# A nanobody against a PilZ domain-containing protein

## The starting design

The design began from a nanobody of 125 residues set against a PilZ domain-containing protein from Rhizobiaceae.

Target sequence: MSMLMHVADAKPGQPTTLYKHFYIERPCRILVVGQHLKTKKKYRALLRHISIGGAMLDFSANILLPHHFFLEIEGFREEIGSSLVHRRGTELGLRFNMPLETGFVSRLIRMDFASGAI

Starting nanobody: QVQLVETGGGLVQTGGSLRLSCKASGRTSSISVLGWFRQAPGKERDFVAKIIVRVGFTTYADSVKGRFTISRDNASNMVYLLMNNLKPEDTAVYYCAAQYRPPPGTSPLDQPWYWGQGTQVTVSS

Co-folded model of the target and the binder:
């Protein structure tokens, strides 16, 4: 059953990822940690799709992003370690440094669906 | 499919303001994104602004941030672009645009944009 095969999390020259991606519309923030690890800057974004391995966001803050940062999803306490994959206009693609648990993604999808979307 | 009609274009002086309107009609119930693009002569169509319908989240191109505001009237299927402090480089045909919610198992990156006919904005020196 491969109807769940998915959009590639971009790496140059790499094959398409096998992780399932889910469409979502959930506020989130990008957390950028300063040089001394004591300053966090938070930038608004919108999570547009997610898998256990990565996500795509709408992001338009006019800053240079470091290669590594954290994702904080509204309603969840986790600061998810992430790496920049691509930035194209307002589109921000990222990969999670550690795959998320499938239970986390399932809860996230149900919360977004139950909030009255669709 | 959705039909989009822009109004409000015209000639305006540098530093002036203009508000574009777009009416969405036809199949509108599953639209996830409404936005504005623009195309200057000899150039590619460039993103200007968008709003995610369900949550009201807005994003802007760097070149217009702080000067342009996208907004939506939920009741009327209208989307607006308020353009302040206009510059000659804002001269372009402005297009209203829409995307539908992706079908299950598909990426929003693969969804097409649907376009209006465009409205001309000309900013004089």
């Amino acid at each position: 059953m491969s109807m769940l095969m998915h959009v590639a999390d971009a790496k140059p020259g790499q094959p398409t990822t096998l992780y399932k991606h889910f469409y979502i519309e959930r506020p989130c923030r990008i957390l950028v940690v300063g040089q001394h690890l004591k300053t966090k800057k938070k930038y608004r974004a919108l999570l547009r799709h997610i898998s256990i391995g990565g996500a795509m966001l709408d992001f338009s803050a006019n800053i240079l992003l470091p290669h590594h940062f954290f994702l904080e999803i509204e309603g969840f306490r986790e600061e998810i370690g992430s790496s920049l994959v691509h930035r194209r206009g307002t589109e921000l693609g990222l990969r999670f440094n550690m795959p998320l648990e499938t239970g986390f993604v399932s809860r996230l999808i149900r919360m977004d669906f139950a909030s009255g979307a669709i | 499919q959705v039909q989009l009609v822009e109004t409000g274009g015209g000639l305006v002086q540098t530093g002036g303001s203009l508000r574009l309107s777009c009416k969405a009609s036809g199949r509108t119930s599953s639209i996830s994104v409404l936005g504005w693009f623009r195309q200057a002569p000899g150039k590619e169509r460039d993103f200007v602004a968008k709003i995610i319908v369900r949550v009201g989240f807005t994003t802007y191109a760097d070149s217009v941030k702080g000067r342009f505001t996208i907004s939506r009237d939920n009741a009327s299927n209208m989307v607006y672009l308020l353009m302040n402090n206009l510059k000659p480089e804002d001269t372009a045909v402005y297009y209203c645009a829409a995307q539908y919610r992706p079908p299950p198992g598909t990426s929003p990156l693969d969804q097409p944009w649907y376009w209006g006919q465009g409205t001309q904005v000309t900013v004089s020196s």

Residues are numbered sequentially along each chain, not by an antibody scheme. All structures and binding effects, however plausible, were computed rather than measured.

The nanobody's CDR2 lay across the target's strands: I52, V55 and F57 met target L46, while K50 and R54 paired with acidic target residues. Framework F47 and K65 reached target T90 and S60, and CDR3 rested against target Y23, H49 and M56.

## R54→V, F57→M and S107→A

In CDR2, R54 formed salt bridges with target E25 and D112, and F57 covered target R44, A45, L46 and D58. S107 in CDR3 touched target V7. Modelled binding fell sharply relative to the starting design, and the candidate could not be placed reliably. Losing the charge pairs or the aromatic ring could explain this, but the mutations were not separated.

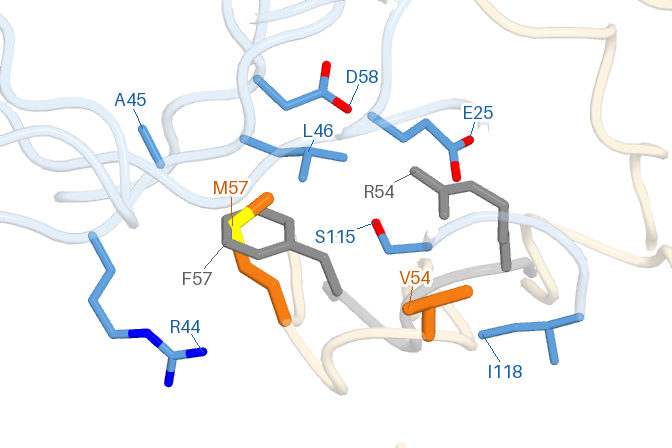
F57→M and R54→V near target E25, R44, L46 and D58, with old side chains gray, new ones orange and target residues blue. Here and below, any dashes link polar atoms that lie close in one sampled model; the discussion ignores those that don't recur across predictions.

## P104→D and T106→Y

Neither CDR3 residue had a steady target contact. The pair was predicted to enhance affinity and became the running best. D104 still found no consistent partner, Y106 only grazed target H49, and K50 lost its hydrogen bond to target T90. These contacts did not explain the gain.

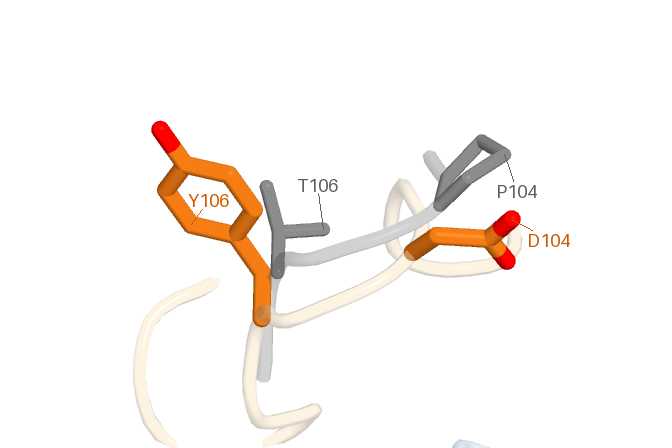
T106→Y and P104→D, with no target residue close enough to draw.

## P102→T, G105→W and Y106→F

Within CDR3, P102 lay against target Y23, while G105 and Y106 brushed target H21 and H49, respectively. Predicted recognition was much poorer, with no dependable binding arrangement. Tryptophan in place of glycine may have crowded the loop, although either accompanying mutation could have contributed.

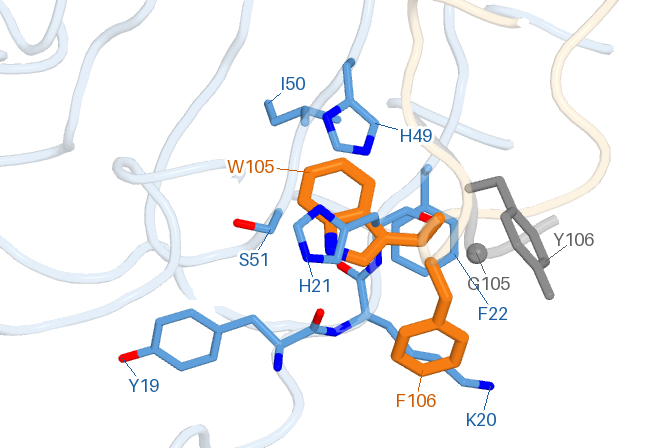
G105→W and Y106→F overlaid on the earlier pose, near target Y19, K20, H21, F22 and H49.

## P102→F

This mutation alone replaced the proline beside target Y23. The computed consequence for complex formation was a large loss, and the nanobody's position became uncertain. Phenylalanine was probably too bulky here, or failed to preserve the loop's shape.

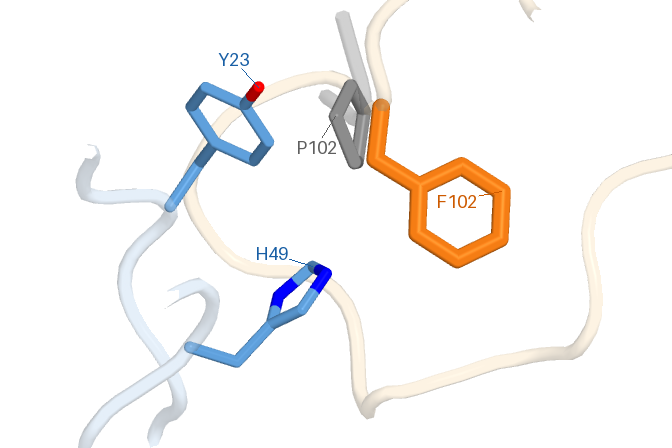
P102→F beside target Y23 and H49.

## I52→A, R54→G and S107→T

I52 contacted target E25, L46 and R48, R54 bridged target E25 and D112, and S107 skimmed target H49. Per the model, binding moved far below the running best. No credible complex emerged, plausibly because shortening both CDR2 side chains removed nonpolar packing and charge pairing together.

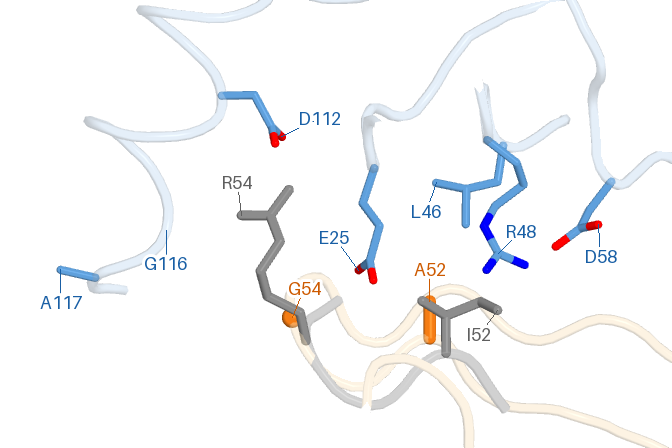
R54→G and I52→A near target E25, L46, R48 and D112.

## G105→T

G105 had only a marginal contact with target H21. The variant was predicted to raise affinity and became the running best. The nanobody repositioned, and T105 made a backbone hydrogen bond to target K20. L109 gained contacts with target H21, Y23 and H49, while P108 left target Y23, R48 and H49. Threonine, being less flexible than glycine, may have steadied a better-fitting loop conformation.

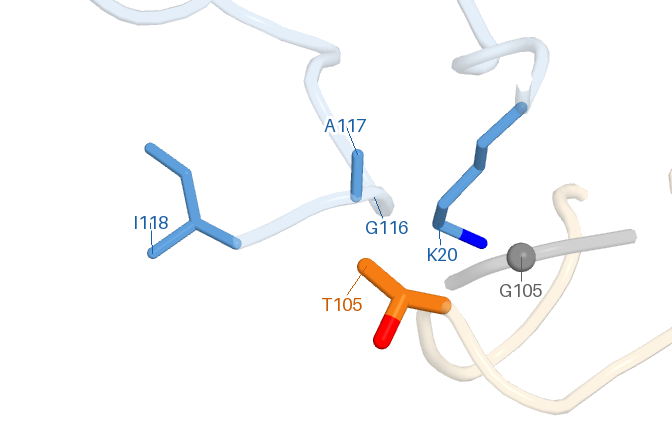
G105→T with the old binder overlaid on the new pose, near target K20, G116, A117 and I118.

## T59→S, P102→A and L109→M

T59 in CDR2 touched target S60 and T90, P102 met target Y23, and L109 lay against target H21, Y23 and H49. Modelled recognition was better, and all three mutations were carried forward.

The binding arrangement changed again. S59 made only light contacts, A102 stayed against target Y23, and M109 reached target S2. K50 regained its hydrogen bond to target T90, while the nanobody's D62 and D104 met target N62 and F22, respectively. F57 lost target D58, and T105 lost its bond to target K20. The benefit may have come from this reseating, but no single mutation could be credited.

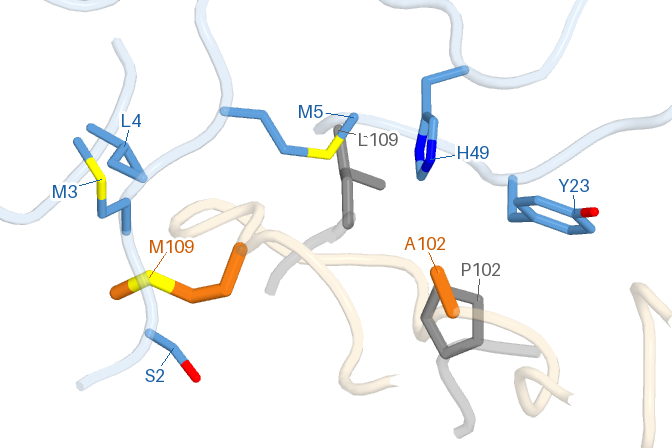
L109→M and P102→A with the old binder overlaid on the new pose, near target S2, M5, Y23 and H49.

## K50→N and P108→W

K50 formed a salt bridge with target D58 and a hydrogen bond to target T90, despite the like charge of target R48 nearby. P108 nestled against target M5, T17 and H21. Complex formation suffered a large predicted loss, leaving no trustworthy placement. Asparagine could not supply the salt bridge, and tryptophan may have overfilled the proline's site.

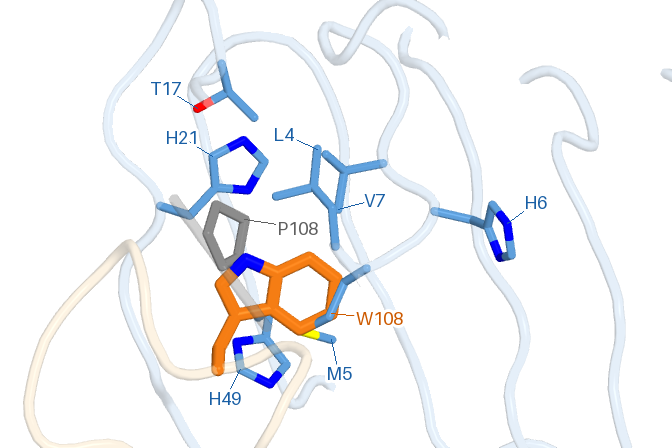
P108→W overlaid on the earlier pose, near target M5, T17, H21 and H49.

## S32→G and A102→D

S32 in CDR1 lightly touched target Y23, E25 and R48, and A102 sat against target Y23. Computed binding dropped steeply. Neither new residue held a steady contact, and the nanobody shifted. Y106 gained a backbone hydrogen bond to target H49, but I52 lost target E25 and D104 lost target F22 and Y23. A carboxylate may have suited the aromatic neighbour poorly, though the glycine's role was unresolved.

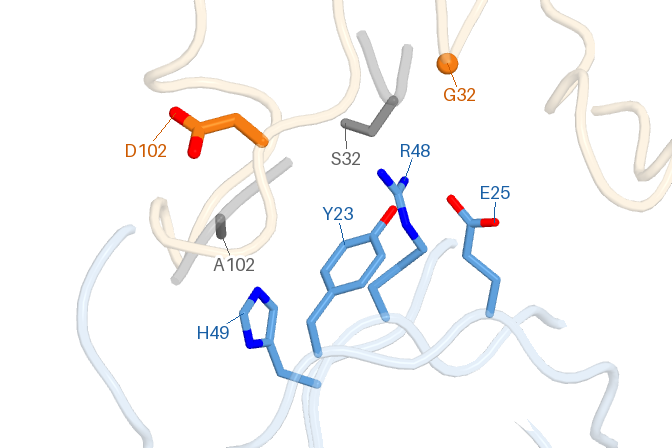
A102→D and S32→G near target Y23, E25, R48 and H49.

## D104→P

In the running best, D104 rested on target F22 and hydrogen-bonded to the backbone of target Y23. Restoring proline was predicted to lower affinity greatly and gave no reliable complex. Proline's side chain cannot form that bond, and its ring may no longer have suited the remodelled loop.

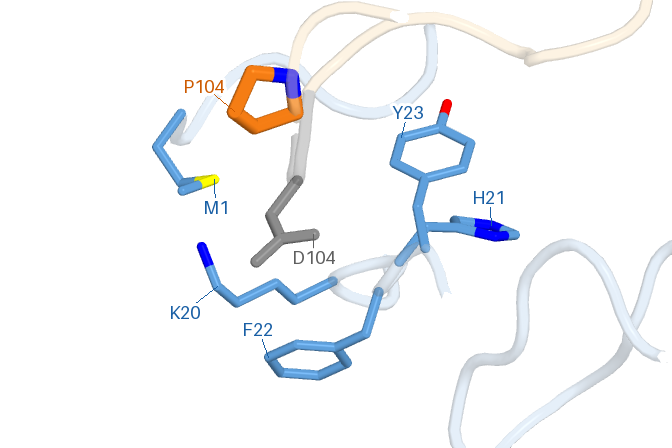
D104→P near target K20, H21, F22 and Y23.

## Y106→K

Y106 now made backbone hydrogen bonds with target T17 and lay against target Y19 and K20. Recognition was far poorer in the prediction. The nanobody moved, K106 formed a backbone hydrogen bond to target H49, and A102 and D104 lost their hold on target Y23, with smaller rearrangements elsewhere. The ring had probably anchored the loop, and a positive charge may have been unwelcome beside target K20.

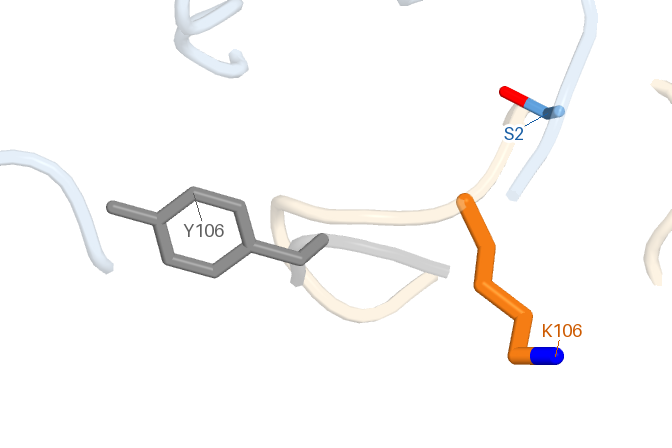
Y106→K with the old binder overlaid on the new pose, near target S2.

## S107→D

S107 made only glancing contact with target T16. Modelled complex formation was about the same, and the running best was retained. D107 brushed target L4, P15 and T16, suggesting a peripheral position where a charge was tolerated but added little.

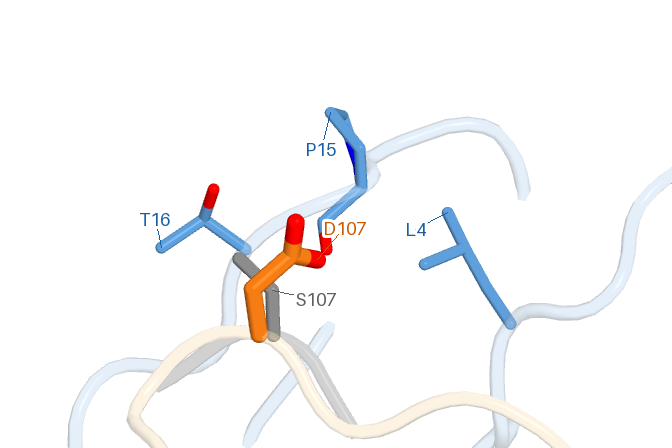
S107→D near target L4, P15 and T16.

## I52→K and Y106→L

I52 sat against target E25, L46 and R48, and Y106 held target T17, Y19 and K20. According to the model, binding declined markedly, and no placement was convincing. Lysine may have been repelled by target R48, or leucine may have been a poor substitute for the flat ring.

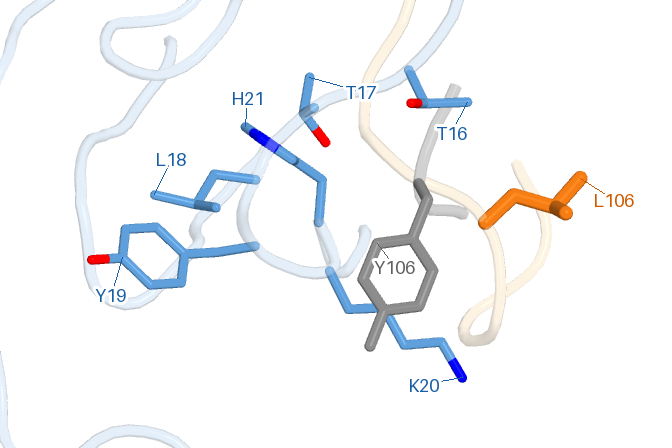
Y106→L overlaid on the earlier pose, near target T17, Y19, K20 and H21.

## F57→V and T105→N

F57 covered target R44, A45 and L46, while T105 shared a backbone-to-backbone hydrogen bond with target H21. The pair was predicted to weaken affinity severely, and the complex was left undefined. Valine would cover less of the strand, and asparagine might favor another loop conformation; either could have been responsible.

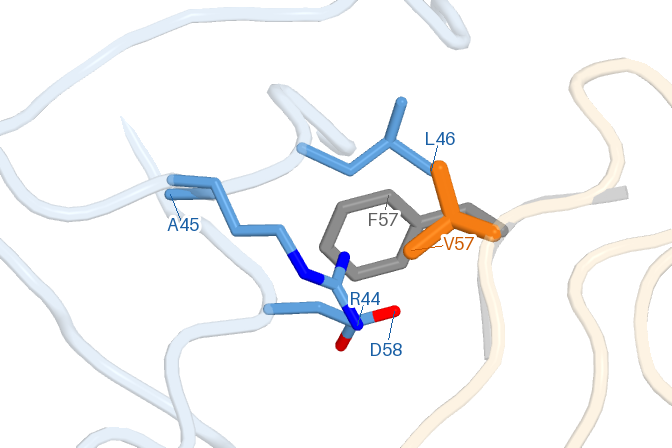
F57→V overlaid on the earlier pose, near target R44, A45, L46 and D58.

## A102→F

A102 presented a methyl group to target Y23. Computed recognition was much worse, even though F102 touched target H49 and M56 as well as Y23. The added contacts did not account for the loss, but together with P102→F, the result suggested that this position had little room for bulk.

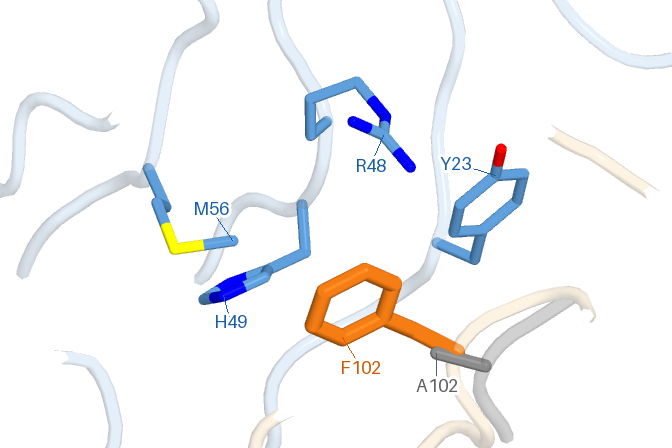
A102→F near target Y23, R48, H49 and M56.

## The final design

The overall best carried T59→S, P102→A, P104→D, G105→T, T106→Y and L109→M. It was predicted to bind far better than the starting design, with a confidently modelled interface.

Final nanobody: QVQLVETGGGLVQTGGSLRLSCKASGRTSSISVLGWFRQAPGKERDFVAKIIVRVGFTSYADSVKGRFTISRDNASNMVYLLMNNLKPEDTAVYYCAAQYRAPDTYSPMDQPWYWGQGTQVTVSS

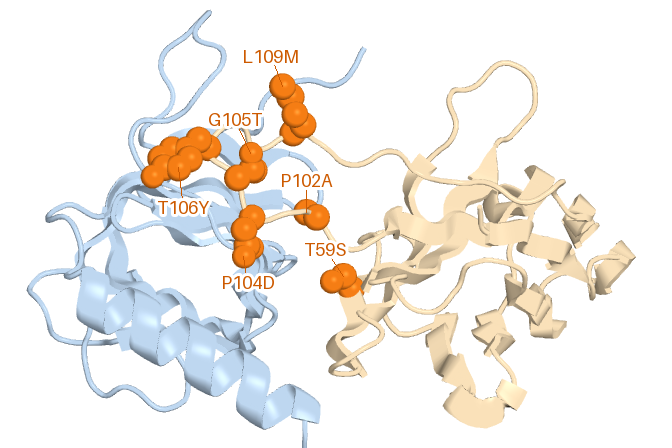
The final complex, with the target pale blue, the nanobody pale orange and side chains that differ from the start as orange spheres.

## What the target wants from a binder

The predictions favored a CDR2 that combined charge pairing with nonpolar cover: K50 against target D58, R54 against target E25 and D112, and I52 and aromatic F57 around target L46. Every candidate that altered these residues fared far worse, although each carried several mutations, so their individual importance remained an inference.

In CDR3, the predictions favored a loop following the target from T17 to Y23, with backbone hydrogen bonds from T105 and Y106. Single mutations supported threonine over glycine at 105, aspartate over proline at 104 and tyrosine over lysine at 106. Position 102 suited a compact nonpolar residue, alanine or proline, while 107 accepted serine or aspartate. The changes to avoid were bulk at 102, loss of the polar contact at 104 or the ring at 106 and, less certainly, tryptophan at 105 or 108.